Q: What is the target?

A: The N-terminal domain-containing HsdR protein from Chitinophagaceae, annotated as related to type I restriction enzymes. The sequence may be just one domain of it.

Q: The target sequence is MITINYPKFNFKIKEEKSKKLIFDEVRKLWVRLTPEEWVRQNFLQYLIQQKHYPASLIAVEKEIFIADVKKRCDIIIYKNSQPFIIVECKEMNVPINEKVINQILTYNQSLRVAILIITNGNSTFAYETLTQKTLTDIPEFNIA

The starting binder, a nanobody, is EVQLVESGGGLVQAGGSLRLSCVASGIDLDNYWMAWYRQPPGNERDWVATIFQDVPFYADSVKGRFTVSRDNAKNTLYLQMNSLEPEDTATYYCWDAKSQIWGQGTLVTVSS

Folding the sequences together gives this model.
């Protein structure tokens, strides 16, 4: 498990019709601020600001097709015009245990991405699919 | 050494209010993620509220009645509990994400 020390990122937050909204800088739109969305937005800014992934290579809550099955992914990072990393976000009170990890790996086994990441904001699990190894840190964008 | 110490629990009548405090020591707070959990007698520990970078989130069972807040100058997390119900009876725990340490808990008993 990876523990990320999030810096305090600057977010735009407003209230509309008794609902809190947060501005997604990648999608350029306001979305409902839920516990899971808070995790997603912090992880997104961590990728961009700390790990240096270009925002232009990131898609958020995008539907993709795998073997004619539609799948909505929380965060997708592209490399060489292909999905390279997929991130699944959970709200902070959902534990990232062996059962949850196995369910997500099984659900995503048809995906052909290099790295699968699962995070609840407290704990982060990162898995390199080809080597079948857990990672000890989120890789920086680079690179070769 | 990191320690979290809860206080402010006690016996209160239904409809009453309590304010819990959790004082942190031995920690350099560059991560703002802290939470309250509670463990009713004979049951599992349940999430109550979280504050993450000054944004609060609440379990559905406490929304509108409980308020989480933090005073970083005092290294203290608060839980203001209003309109208490007998179902709120539990030991309340403070948790810090950076250290992953729990406090020892403070008992809240709500009588009907």
């Amino acid at each position: 498990m990876i523990t990320i020390n999030y810096p305090k990122f600057n977010f735009k937050i407003k209230e509309e019709k008794s609902k809190k909204l947060i501005f997604d800088e990648v999608r350029k739109l306001w979305v409902r601020l839920t516990p899971e969305e808070w995790v997603r937005q912090n992880f997104l800014q961590y990728l961009i600001q700390q790990k240096h992934y270009p925002a232009s290579l990131i898609a958020v809550e995008k539907e993709i097709f795998i073997a004619d099955v539609k799948k909505r992914c929380d965060i997708i990072i592209y490399k060489n015009s292909q999905p390279f990393i997929i991130v699944e976000c959970k709200e902070m009170n959902v534990p990232i245990n062996e059962k949850v990890i196995n369910q997500i790996l099984t659900y995503n086994q048809s995906l052909r991405v290099a790295i699968l990441i699962i995070t609840n904001g407290n704990s982060t699990f990162a898995y390199e699919t080809l080597t079948q190894k857990t990672l000890t840190d989120i890789p920086e964008f680079n690179i070769a | 050494e990191v320690q979290l110490v809860e206080s402010g629990g006690g016996l209160v009548q239904a409809g009453g209010s309590l304010r819990l405090s959790c004082v942190a020591s031995g920690i350099d707070l560059d991560n703002y993620w802290m939470a309250w959990y509670r463990q009713p007698p004979g049951n599992e520990r349940d999430w109550v509220a979280t504050i993450f970078q000054d944004v609060p989130f609440y379990a559905d069972s406490v929304k509108g009645r409980f308020t989480v807040s933090r005073d970083n100058a005092k290294n203290t997390l608060y839980l203001q509990m209003n309109s208490l119900e007998p179902e709120d009876t539990a030991t309340y725990y403070c948790w810090d994400a950076k250290s992953q340490i729990w406090g020892q808990g403070t008992l809240v008993t709500v009588s009907s």

Where is the site?

A: It spans the target's N-terminal loop, the helix running from P35 to N42, and loops around M92 and N122. Numbering is sequential along each chain, not by an antibody scheme. Every structure here, and every rise or fall in binding, is a computational estimate rather than a measurement.

Q: If the binder adopts Q100K in CDR3, is the swap worth keeping?

A: Yes, predicted binding improves, and this variant becomes the current lead. Q100 grazes target T3, N122 and S123, while lysine grazes only the latter two, so the local contacts don't explain the gain. Elsewhere, binder W33 picks up target W38.

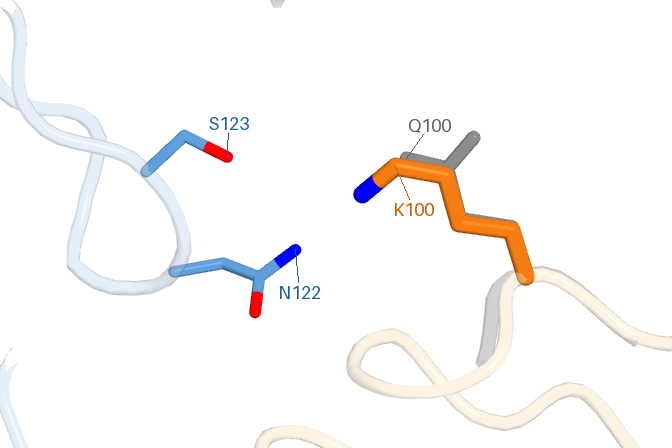
Q100K near target N122 and S123, with the old binder laid onto the new pose; the old side chain is gray, the new one orange and the target blue. Here and below, any dashes link polar atoms that lie close in one sampled model; only those that persist from model to model count as bonds in the text.

Q: Suppose the current lead acquires D28T and W33F in CDR1, plus F57W in CDR2. Which way does binding move?

A: Sharply downward, most likely, with no reliable pose predicted. Binder D28 has no steady contact, but W33 lies against target W38, V39, M92, G121 and N122, and F57 against target L33, T34, P35 and W38. Both aromatics change size at once, and no single swap can be blamed.

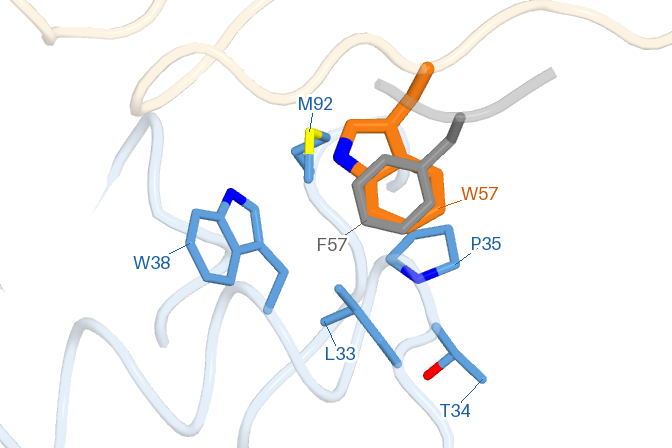
F57W beside target L33, T34, P35, W38 and M92.

Q: How does V55A in CDR2 change affinity?

A: It probably lowers it greatly, and the model cannot place the binder with confidence. Valine rests against target W38. Alanine's lone methyl presumably covers too little of that large ring.

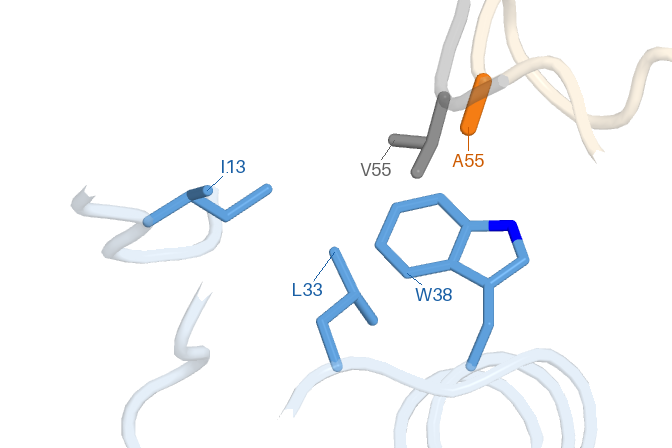
V55A with target I13, L33 and W38.

Q: Is W33F alone an improvement over the current lead?

A: No, it's a predicted step backward. The smaller ring keeps target M92 and N122 but gives up W38, V39 and G121, suggesting a looser fit. Binder Q53 also shifts, trading a hydrogen bond to the target Y6 backbone for one to N42.

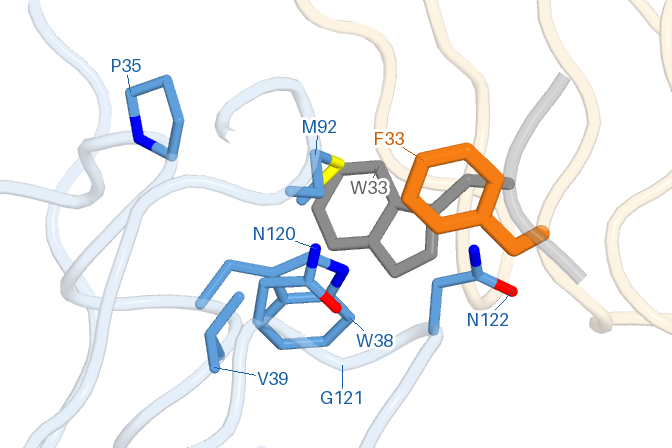
W33F among target W38, V39, M92, G121 and N122.

Q: Briefly: W33F with the CDR2 swaps T50I and F57W, and binding?

A: Predicted to improve it, so all three carry forward. Binder F33 touches target M92, G121 and N122. I50 keeps threonine's contact with target M92 and adds N93, while W57 keeps phenylalanine's partners and adds M92. Binder F52 reaches that methionine too.

A more hydrophobic surround for M92 may offset the smaller ring at 33. The earlier triple had D28T instead of T50I and fared far worse, so context matters, but neither CDR2 swap is isolated.

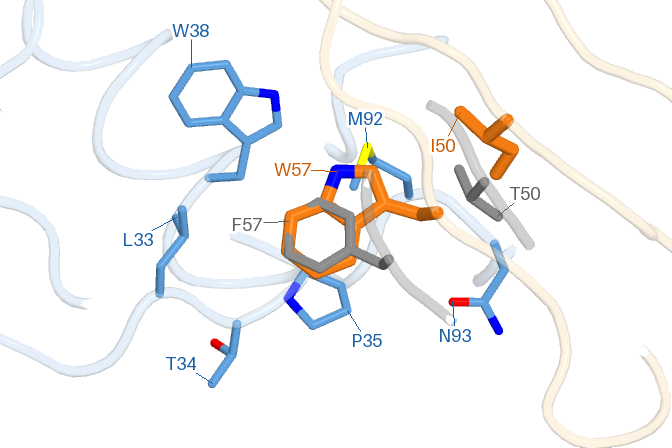
F57W and T50I against target L33, T34, P35, W38, M92 and N93.

Q: Would M34I in CDR1 be worth keeping?

A: Yes, modelled binding improves, and it joins the current lead. Neither side chain steadily touches the target, so the effect is presumably indirect, perhaps through how the loop sits. Binder D30 gains a salt bridge to target K8 and Q53 settles against target N42, while I50 loses target N93 and A97 loses target N122.

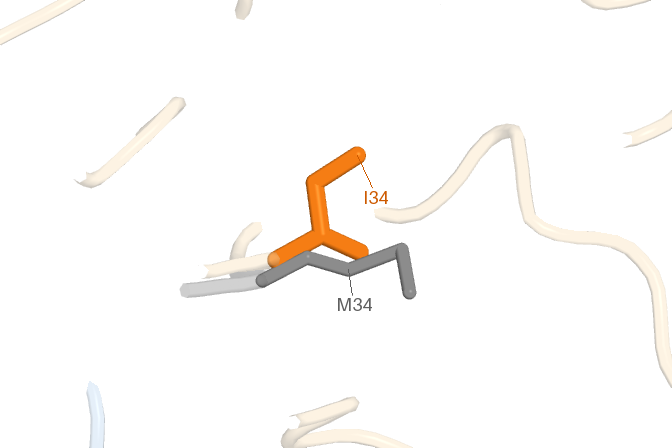
M34I, with no target residue close enough to draw.

Q: If the current lead takes on Y32I in CDR1, where does binding go?

A: Downward, most likely. Tyrosine lies along target I4, N5 and Y6 and hydrogen-bonds to the I4 backbone. Isoleucine, shorter and nonpolar, makes no lasting contact. Binder D30 also loses its salt bridge to target K8, and K100 loses its packing against target T3.

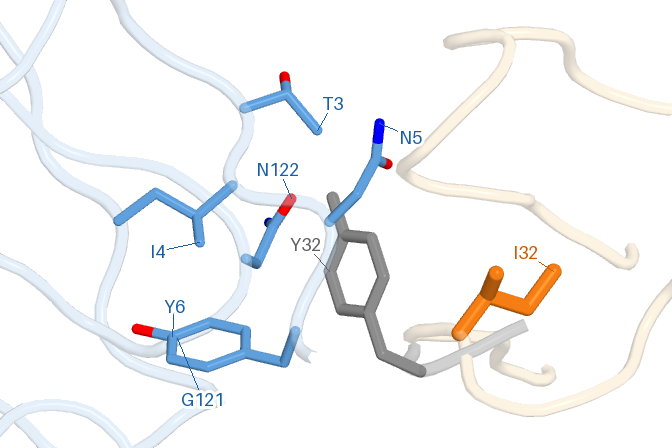
Y32I near target T3, I4, N5 and Y6.

Q: What does Y32L do to affinity?

A: It probably lowers it. Leucine likewise loses tyrosine's hold on target I4 to Y6, and the same D30 and K100 contacts go. Together these variants suggest that hydrophobicity cannot replace tyrosine's reach, flat ring and hydrogen bonding.

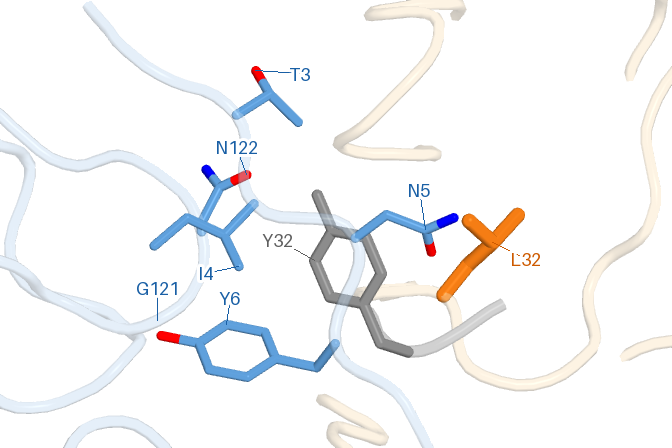
Y32L near target T3, I4, N5 and Y6.

Q: Is the W57V variant, in CDR2, better than the current lead?

A: No, it's predicted to be a large step backward. Tryptophan spans target L33, T34, P35, W38 and M92. With valine the binder docks differently, and this position meets only target K20 and L33. A small branched side chain seems unable to cover so broad a patch.

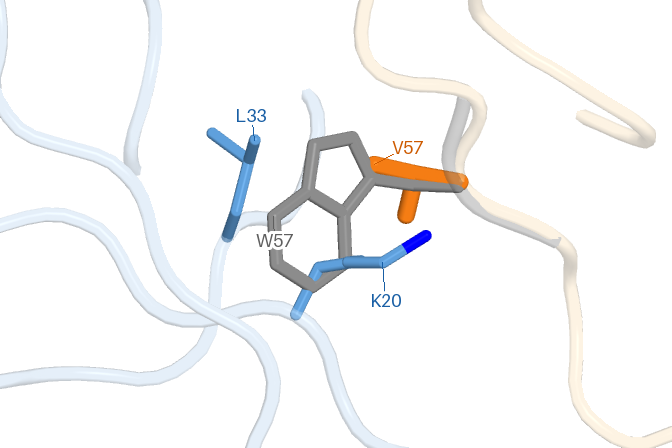
W57V with target K20 and L33, the old binder laid onto the new pose.

Q: Briefly: D30Y in CDR1 and binding?

A: Predicted to impair it severely, leaving no dependable pose. Aspartate pairs with target K8, and neutral tyrosine cannot form that salt bridge. Its bulk may matter too, since earlier leads dock without the bridge.

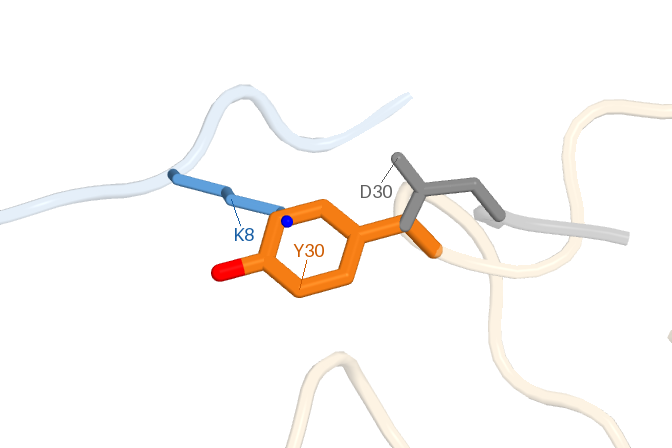
D30Y beside target K8, the variant laid onto the earlier pose.

Q: Would I50T in CDR2, with K98R and K100Q in CDR3, be worth adopting?

A: No, computed binding declines steeply. Binder position 50 still touches target M92, though with a more polar side chain. K98 leans on target N5, whereas arginine hydrogen-bonds to N5 and the I4 backbone and reaches T3. Meanwhile, glutamine at 100 loses lysine's hydrogen bond to target T3, and binder Y32 loses target I4 and N5.

Arginine may be displacing the tyrosine, so its new bonds need not be a net gain. The swaps' separate effects are unknown.

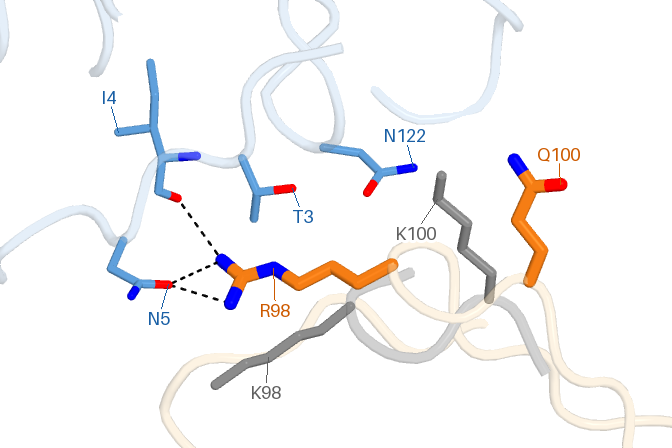
K98R and K100Q near target T3, I4, N5 and N122, the old binder laid onto the new pose.

Q: Suppose the current lead acquires F52I in CDR2. Which direction does binding move?

A: Far downward, most likely, and no convincing pose emerges. The phenyl ring nestles among target Y6, W38, V39, N42, M92 and G121, while the residue's backbone hydrogen-bonds to W38. Isoleucine is hydrophobic too, but probably lacks the shape to bridge these parts of the site.

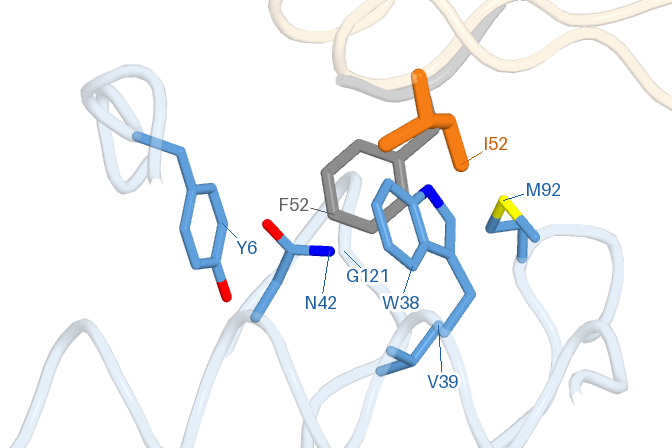
F52I among target Y6, W38, V39, N42, M92 and G121, the variant laid onto the earlier pose.

Q: How does N31S in CDR1 affect affinity?

A: It probably raises it, and this variant becomes the current lead. Neither asparagine nor the smaller serine holds a steady contact with the target, so the contacts leave the gain unexplained.

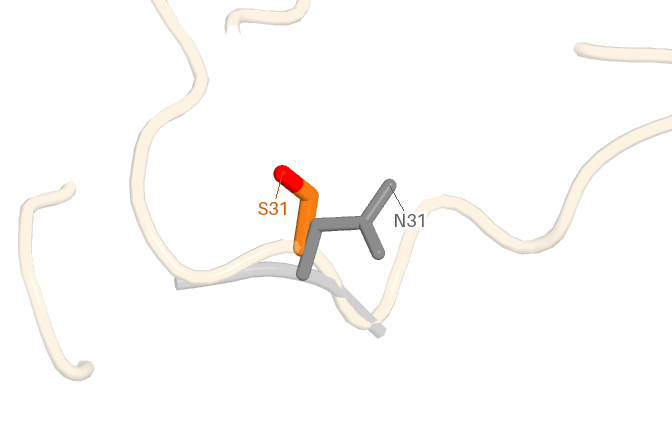
N31S, with no target residue near enough to draw.

Q: Do F52Y and D54S in CDR2, with A97S in CDR3, improve on the current lead?

A: No, they're a major step backward in the prediction, with no trustworthy pose. Tyrosine adds a hydroxyl to the closely surrounded ring at binder position 52. Serine at 54 removes the charge that pairs with target K8, and serine at 97 adds polarity where alanine touches target N122. Any of these could contribute.

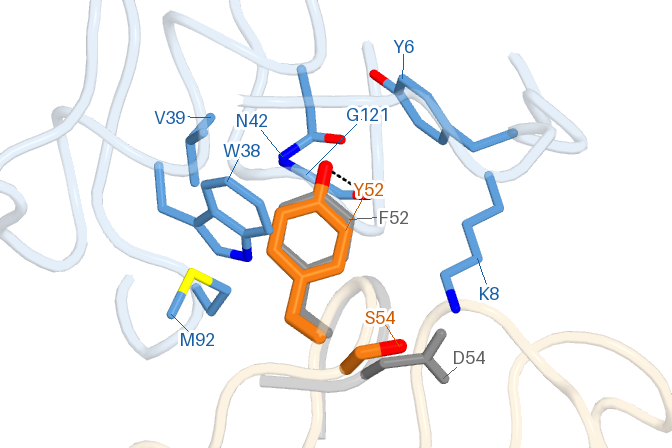
F52Y and D54S near target Y6, K8, W38, N42 and M92.

Q: Briefly: Q53L in CDR2 and binding?

A: Expected to impair it badly, and the binder has no well-defined placement. Glutamine sits against target Y6, W38 and N42 and hydrogen-bonds to N42 and the P7 backbone. Leucine is similar in size, but its side chain can make neither bond.

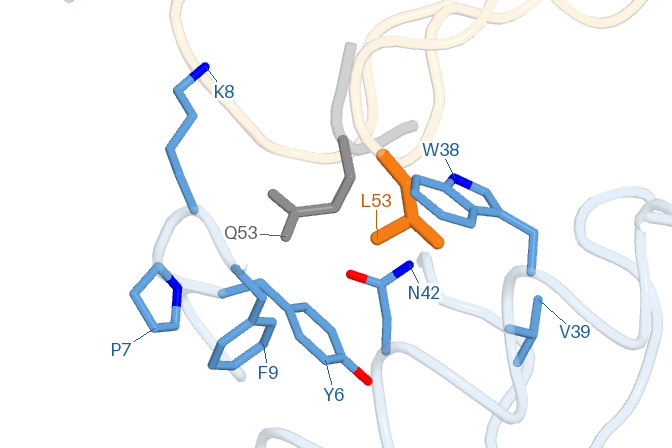
Q53L among target Y6, P7, W38 and N42, the variant laid onto the earlier pose.

Q: Would Q53F be worth keeping?

A: No, predicted binding drops heavily. The binder takes another pose, with phenylalanine against target K20, L33 and W38, and glutamine's hydrogen bonds are gone. As with leucine, a nonpolar side chain appears to leave this spot's polar groups unserved.

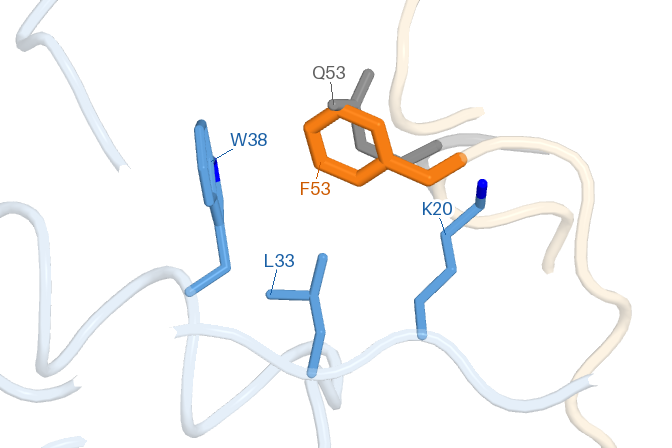
Q53F with target K20, L33 and W38, the old binder laid onto the new pose.

Q: Which design is best overall?

A: The one carrying N31S, W33F, M34I, T50I, F57W and Q100K. It is predicted to bind far better than the start, with a confidently modelled interface.

Its sequence is EVQLVESGGGLVQAGGSLRLSCVASGIDLDSYFIAWYRQPPGNERDWVAIIFQDVPWYADSVKGRFTVSRDNAKNTLYLQMNSLEPEDTATYYCWDAKSKIWGQGTLVTVSS

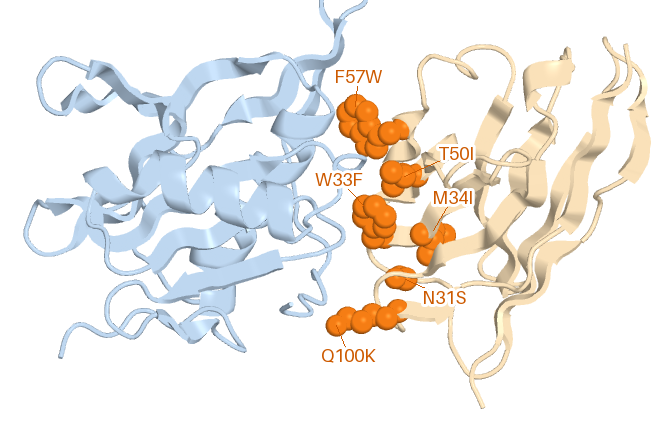
The whole final complex, target pale blue and binder pale orange, with the side chains that differ from the start as orange spheres.

Q: What does this target want from a binder?

A: The predictions favor a hydrophobic cover over target W38 and M92: phenylalanine at binder position 52, valine at 55 and a large aromatic at 57. Binder F33, I50 and W57 are favored as a set, though W33F alone is not.

Along the target's N-terminal loop, they favor polar partners: binder Q53 bonding to target P7 and N42, Y32 to the target I4 backbone, and D30 to target K8. The best design also pairs binder D54 with target K8 and K100 with target T3. Binder S31 and I34 help in the models without steady contact.

The predictions argue against shrinking binder positions 55 or 57, replacing the rings at 32 or 52 with aliphatic side chains, making 53 nonpolar, or trading the acid at 30 for a bulky neutral ring.